# Minibinder mutations against a Rhizobium Tat pathway signal protein

The starting design was a 74-residue minibinder modelled against a Tat pathway signal protein from an unclassified Rhizobium, possibly a single domain of it. All structures and binding outcomes here came from computation, not measurement.

Target sequence: MMAAATLPGQLLAQEARLSVELNEVAPSEKGCKLTFVATNGLARSLDKASFEFVLFDGKGLVERMAVLDFRDLPAGKMKVRQFDLAGTKCDQVKSLLINDAPVCTGEGVAKDACMKALATGSKLPVELKG

Starting binder: MSIDPSLFEGYYISDDPAAAEEFAEEMARLIRRNGREFREQGLTDAQIEARLRRLKREEPGRFYALLAEVRRAA

Backbone model:
Amino acid sequence: MMAAATLPGQLLAQEARLSVELNEVAPSEKGCKLTFVATNGLARSLDKASFEFVLFDGKGLVERMAVLDFRDLPAGKMKVRQFDLAGTKCDQVKSLLINDAPVCTGEGVAKDACMKALATGSKLPVELKG
Amino acid sequence: MSIDPSLFEGYYISDDPAAAEEFAEEMARLIRRNGREFREQGLTDAQIEARLRRLKREEPGRFYALLAEVRRAA
Repeated sequence: MMAAATLPGQLLAQEARLSVELNEVAPSEKGCKLTFVATNGLARSLDKASFEFVLFDGKGLVERMAVLDFRDLPAGKMKVRQFDLAGTKCDQVKSLLINDAPVCTGEGVAKDACMKALATGSKLPVELKG
Repeated sequence: MSIDPSLFEGYYISDDPAAAEEFAEEMARLIRRNGREFREQGLTDAQIEARLRRLKREEPGRFYALLAEVRRAA
């Protein structure tokens, strides 16, 4: 029973999500700083989570790939994570994809839990997919 | 290892310097182990590093994609 259900009085497991939302893309001294809001809706804390991001340019070509270390993401908590992409100009950041979660660890956390639970969004015209 | 960790700057982004160093060491190991093209040519670590630095400078998108592929092939 994997789909969201609307049956009142029985709490079907709504799919718990690990939400990663792009919140800001802003020039920095060395390049372009990305701000994400991560909300761990899983029942389990993540002691360490990292994600492989793909940056696409205006032609849709892969401009850059990077593994961003989101560190710990405690269960039920919202965290702001910022990353400085040195050498990247913000106008080169046209869209983003979370391609993989190389690290997804915590007590009782399956190796594939981060990607399976992932929900992406963006407050900006720059899309974040995953 | 003789491959300088600075080669991997910009691929793994973390506020924890020890984690970044560990990542760079693992990447260097994977490149030596999984680099069939390099092994078949008999390249030294210094020669491998020089080729990768040239790729990083001249075609950075391809460089980062190569690192991601090396990591996934492990």

A binder loop lay along a target strand, with Tyr11 and Ile13 making backbone hydrogen bonds to the stretch from target Val67 to Asp69. On the binder's fourth helix, Tyr64 and Ala68 rested against target Arg64 and Met65, while Arg71 and Arg72 formed salt bridges with target Glu52.

Each candidate was made from the current lead, initially this design, and compared with it. Mutations always refer to the binder.

## The fourth helix and the strand-pairing loop

The predicted effect of Gly10Ala + Gly61Met + Arg71Tyr on target engagement was about neutral, and the lead was unchanged. Loop residue Ala10 kept the backbone hydrogen bond to target Arg64, and Met61 on the helix found no lasting contact. Tyr71 gave up the salt bridges to target Glu52 and Asp100 but packed against target Val67 and Pro102, while binder Tyr12 gained a hydrogen bond to target Lys48. These gains may have offset the lost charge pairing.

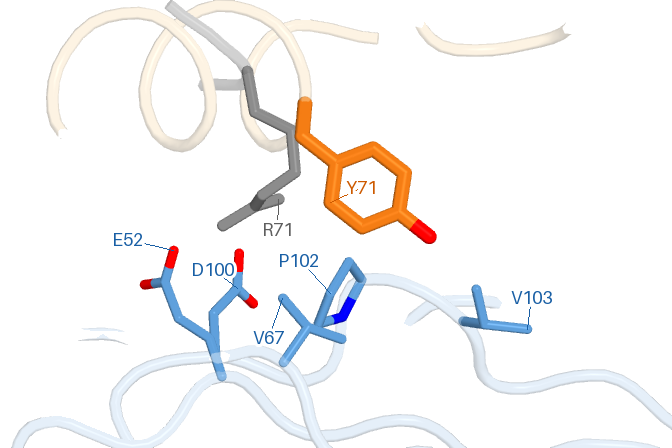
Arg71Tyr near target Glu52, Val67, Asp100 and Pro102, with the old side chain gray, the new one orange and target residues blue. Throughout, dashed lines are the polar contacts of just the one model drawn; the description keeps to bonds found in a majority of the models.

Adding Tyr12Glu + Ile13Ser was expected to make binding much weaker, and the candidate could not be placed reliably on the target. Tyr12 had lain against target Val67 and Asp69, and Ile13 against target Leu68, Phe83 and Leu85. Glutamate could be repelled by the aspartate, and serine would leave the hydrophobic patch poorly covered. Either might have been responsible.

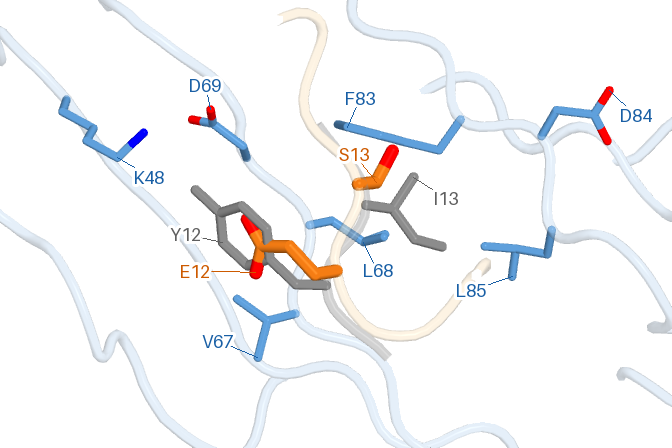
Tyr12Glu + Ile13Ser with target Val67, Leu68, Asp69, Phe83 and Leu85.

Carrying Tyr12Arg + Ile13Phe, the binder was predicted to interact far more weakly than the current lead. No dependable binding mode emerged, although arginine could in principle pair with target Asp69 and phenylalanine is hydrophobic. Perhaps position 12 needed its ring, or the patch beside position 13 could not accommodate one.

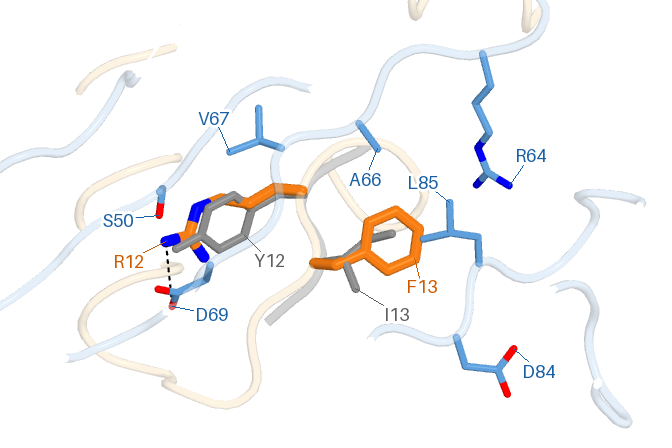
Tyr12Arg + Ile13Phe with target Val67, Asp69 and Leu85.

The modelled interaction of the Arg72Gln variant kept roughly the strength of the current lead, which stayed in place. The salt bridge to target Glu52 disappeared, and glutamine only grazed that residue and target Asn99 and Asp100. The bridge seemed dispensable, possibly because binder Arg71 already paired with the same carboxylate.

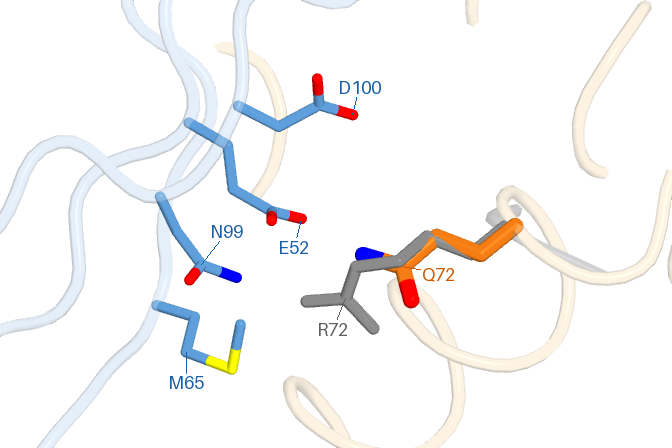
Arg72Gln with target Glu52, Asn99 and Asp100.

With Tyr11Phe + Arg72Tyr, predicted engagement fell below that of the current lead. Phe11 retained its backbone pairing and packing with target Val67, but lost the hydrogen bond to target Glu52 and contact with target Met65 and Ala66. Tyr72 replaced its salt bridge with a hydrogen bond and packing against target Glu52, and binder Arg71 lost its bridge to target Asp100. The accumulated losses probably outweighed the new contacts.

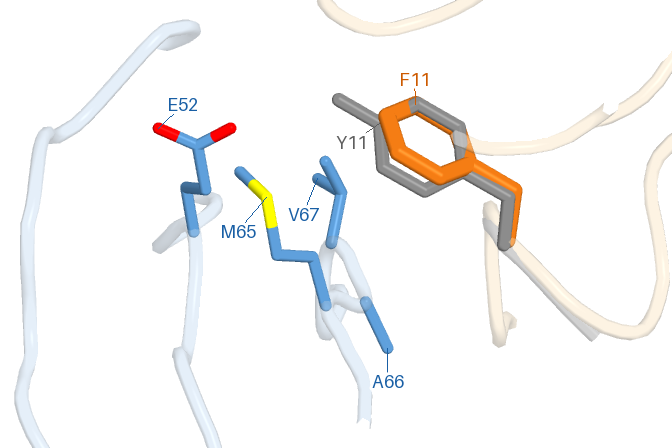
Tyr11Phe with target Glu52, Met65, Ala66 and Val67.

Introducing Ile13Lys + Asp15Trp + Ala19Arg was expected to weaken binding sharply, and the complex had no trustworthy arrangement. Lysine brought a charge to the position facing the target's hydrophobic patch, and tryptophan removed the loop's salt bridge to target Arg71. On the first helix, Ala19 had just reached target Lys48, so arginine risked repulsion there. Any of these could have contributed.

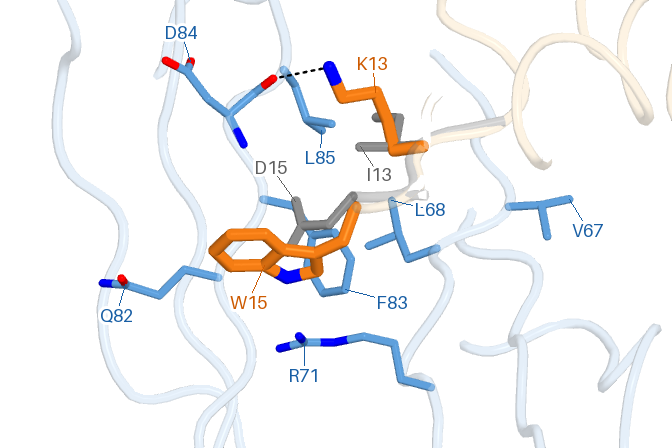
Ile13Lys + Asp15Trp with target Leu68, Arg71, Phe83 and Leu85.

## Around target Glu52 and Val67

With Tyr11Asn + Ala19Gln + Arg71Val, the binder's predicted interaction was far weaker than the current lead's, and its placement was uncertain. Asparagine lacked the ring that had covered target Met65 through Val67, and valine could not form salt bridges to target Glu52 and Asp100. Disturbing positions 11 and 71 together may have been too much, though an effect of Gln19 could not be excluded.

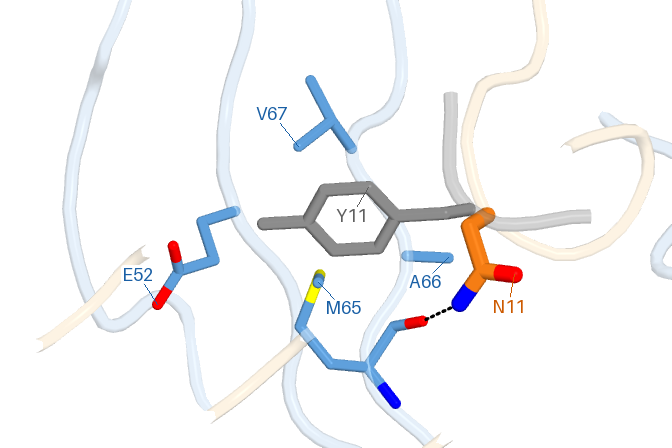
Tyr11Asn with target Glu52, Met65, Ala66 and Val67.

The Tyr11His variant approximately held the computed binding strength of the current lead, without replacing it. Histidine kept the backbone pairing with target Val67 and packed on target Ala66, but made no hydrogen bond to target Glu52. Also lost were the links from binder Tyr12 to target Asp69, binder Ala68 to target Met65, and binder Arg71 to target Asp100. The contacts did not explain this tolerance.

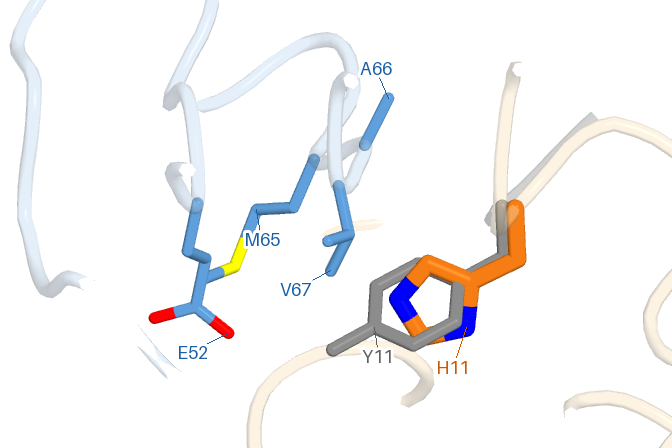
Tyr11His with target Glu52, Met65, Ala66 and Val67.

Tyr12Phe improved predicted engagement and became the current lead. The ring still packed against target Val67 and Asp69, while the hydrogen bond to that aspartate went with the hydroxyl. Packing therefore seemed to be the useful part of this side chain. A hydroxyl gives up water on entering an interface, and its hydrogen bond may not have repaid that cost.

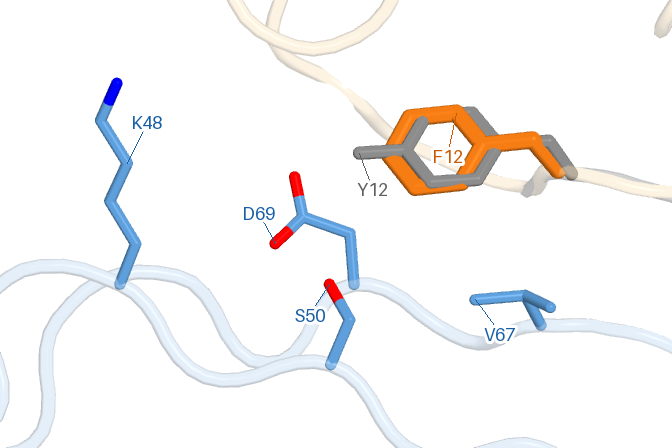
Tyr12Phe with target Lys48, Ser50, Val67 and Asp69.

Adding Phe12Tyr + Ala68Val + Arg71Lys to the new lead was expected to weaken binding. Tyr12 restored the hydrogen bond to target Asp69, and Val68 packed on target Met65 where alanine had only brushed target Glu52. Lys71 still paired with target Glu52 but lost target Asp100 and Pro102. Undoing Tyr12Phe probably cost something, and lysine may have been a poor substitute for arginine's broad guanidinium group.

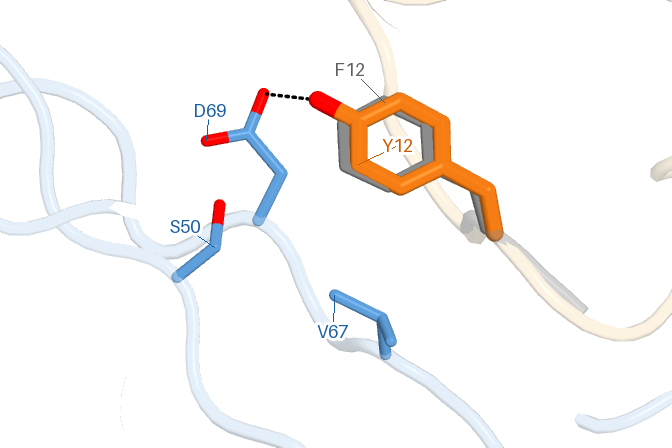
Phe12Tyr with target Ser50, Val67 and Asp69.

Carrying Arg71Asn alone, the binder formed a weaker modelled interaction than the current lead. The short, neutral side chain lost the salt bridges to target Glu52 and Asp100 and scarcely reached target Pro102. Alongside the tolerated candidate containing Tyr71, this suggested that the position needed enough reach to engage the target, through either charge or packing.

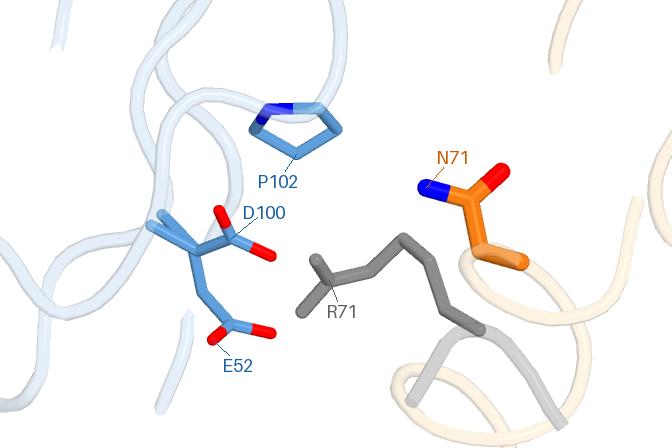
Arg71Asn with target Glu52, Asp100 and Pro102.

The predicted interaction of the Tyr11Leu + Arg71Ala variant lost strength against the current lead. Leu11 preserved only the backbone pairing with target Val67, and Ala71 had no persistent contact. Binder Tyr64 gained packing on target Met65, but binder Glu22 lost a salt bridge to target Lys48. Backbone pairing apparently could not make up for the missing side-chain contacts.

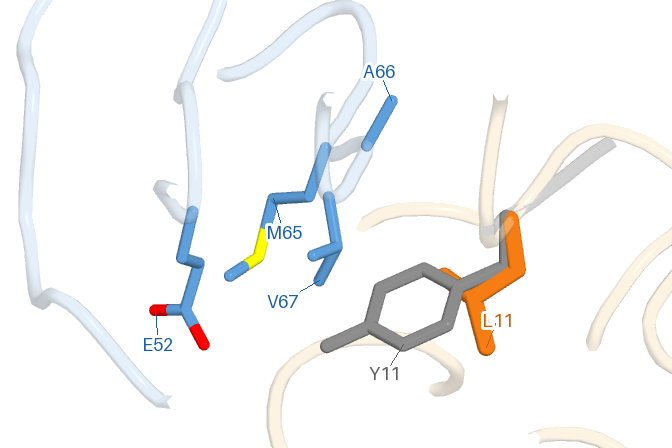
Tyr11Leu with target Glu52, Met65, Ala66 and Val67.

## The loop near target Asp69

Ser14Tyr + Asp16Glu greatly reduced predicted engagement. Ser14 had packed against target Asp69 and hydrogen-bonded to it, whereas tyrosine hardly met it. Glu16 exchanged a marginal contact with that aspartate for packing on target Arg71, and binder Ile13 lost touch with target Leu85. The bulky ring may have displaced the loop, although its effect was not isolated.

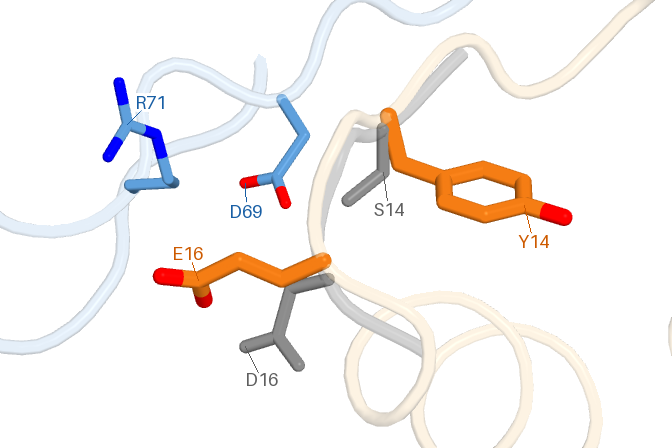
Ser14Tyr + Asp16Glu with target Asp69 and Arg71.

## Helix and loop on either side of the target strand

Adding Gly61Leu + Ala68Glu was expected to tighten binding, and this candidate became the current lead. Leu61 lightly touched target Val62, where glycine had made no stable contact. Glu68 hydrogen-bonded to target Asn99 despite lying near the like-charged target Glu52, and binder Tyr64 gained packing on target Met65. The new contacts may have outweighed the repulsion, and replacing glycine may have steadied the helix, but neither mutation was tested alone.

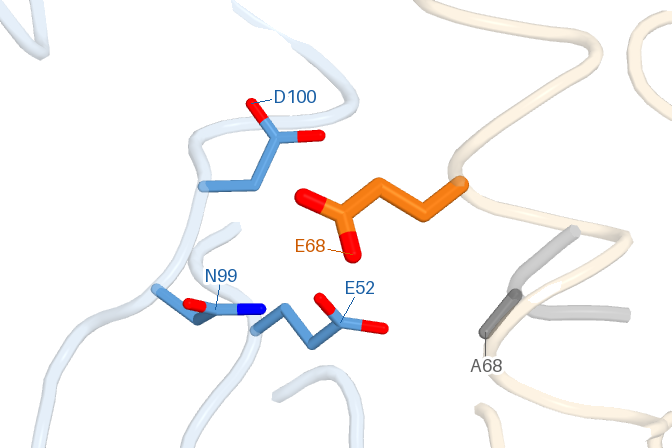
Ala68Glu with target Glu52, Asn99 and Asp100.

With Ile13Val + Tyr64Glu + Glu69Arg, the modelled interaction was stronger again, making this the current lead. Val13 kept the backbone pairing and packed on target Leu68, Phe83 and Leu85, the last of which isoleucine had missed in the preceding lead. Glu64 still packed on target Met65 and added a hydrogen bond to its backbone, while binder Glu68 settled against target Glu52 and Met65. Position 69 made no sustained contact before or after. The fit appeared closer, but credit could not be divided.

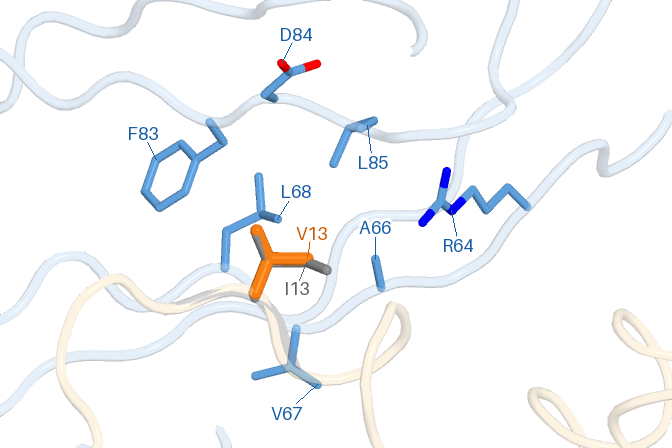
Ile13Val with target Val67, Leu68, Phe83 and Leu85.

The Tyr11Phe + Phe23Tyr variant lost a great deal of predicted strength against the current lead. Phe11 kept its backbone pairing and its packing on target Met65 through Val67, but could not hydrogen-bond to target Glu52. On the first helix, Tyr23 only skimmed target Val67, where phenylalanine had packed, and binder Glu68 lost its packing on target Glu52 and Met65. Since His11 had earlier managed without the hydrogen bond, its absence was probably not the whole explanation.

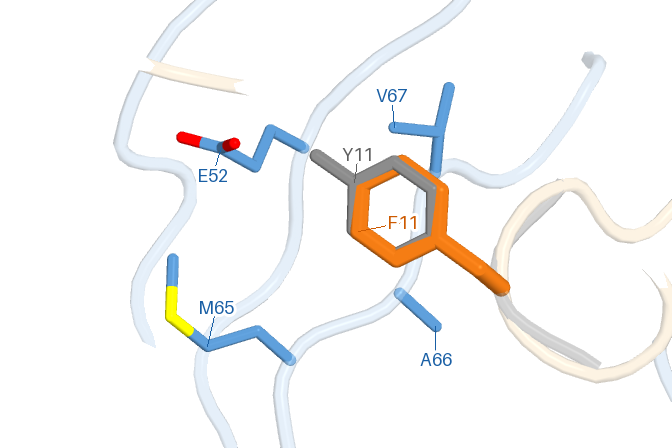
Tyr11Phe with target Glu52, Met65, Ala66 and Val67.

Ala19Ile + Glu64Arg + Ala65Ile reduced predicted engagement severely, leaving no credible docked arrangement. Binder Ala19 and Ala65 had been at the fringes of target Asp69 and Met65 respectively, so isoleucines might have crowded them. Arg64 removed the carboxylate that had bonded to the backbone of target Met65 and introduced a positive charge near target Arg64. These possible causes could not be separated.

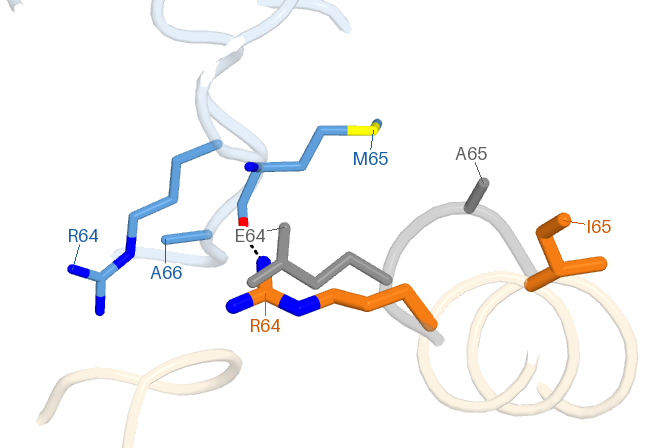
Glu64Arg + Ala65Ile with target Arg64, Met65 and Ala66.

Adding Ser14Asn + Glu64Ile was expected to make binding much weaker, and the binder's position could not be established. Isoleucine had no side-chain group to hydrogen-bond with the backbone of target Met65. Asparagine remained polar but may have been too large for serine's place against target Asp69.

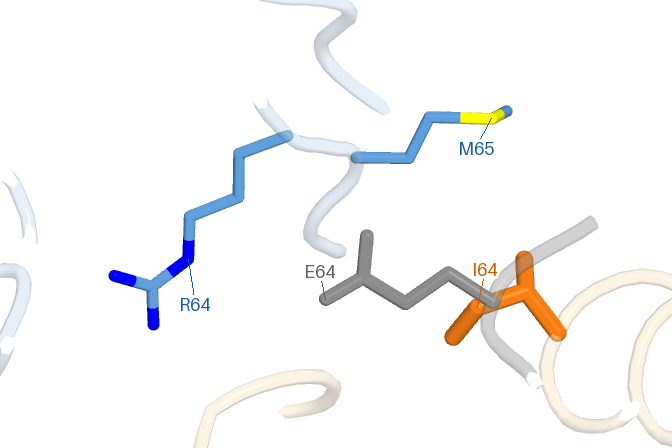
Glu64Ile with target Arg64 and Met65.

## The resulting complex

The best design carried Tyr12Phe + Ile13Val + Gly61Leu + Tyr64Glu + Ala68Glu + Glu69Arg. It was predicted to bind far better than the starting design, with a confidently modelled interface.

Final binder: MSIDPSLFEGYFVSDDPAAAEEFAEEMARLIRRNGREFREQGLTDAQIEARLRRLKREEPLRFEALLERVRRAA

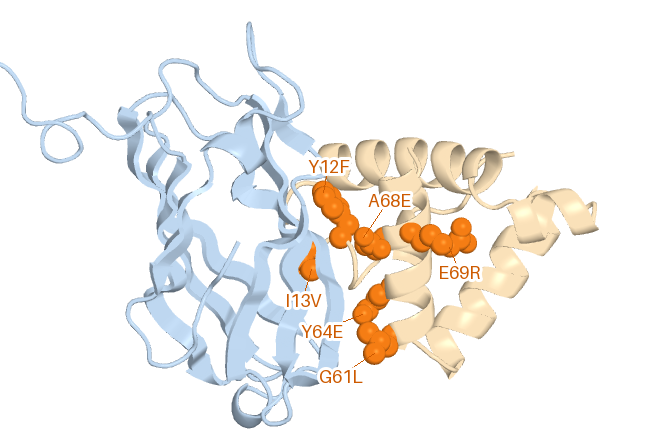
The whole final complex, with the target pale blue, the binder pale orange and side chains that differ from the start shown as orange spheres.

## What this target wants from a binder

The predictions favored a loop paired with the backbone of target Val67 and Asp69. Binder position 11 fared best with tyrosine or, in the starting design, histidine. Position 12 preferred phenylalanine to tyrosine, the only gain traced to a single mutation. Position 13 suited valine or isoleucine against target Leu68, Phe83 and Leu85, and position 14 a small serine against target Asp69. The best design also kept Phe23 on target Val67, and paired Asp15 and Glu22 with target Arg71 and Lys48 respectively.

On the fourth helix, the predictions favored a long side chain at position 71, with arginine spanning target Glu52, Asp100 and Pro102, while the charge at position 72 appeared optional. Leu61 against target Val62, and Glu64 and Glu68 against target Met65, were favored as parts of combinations.

The clearest thing to avoid was a short side chain at position 71. Combined mutations also argued against charge at position 12, polar or aromatic residues at 13, larger residues at 14, and arginine or isoleucine at 64. Across the interface, the predictions favored well-fitted side chains around an intact backbone pairing, and an extra hydrogen bond was not always a gain.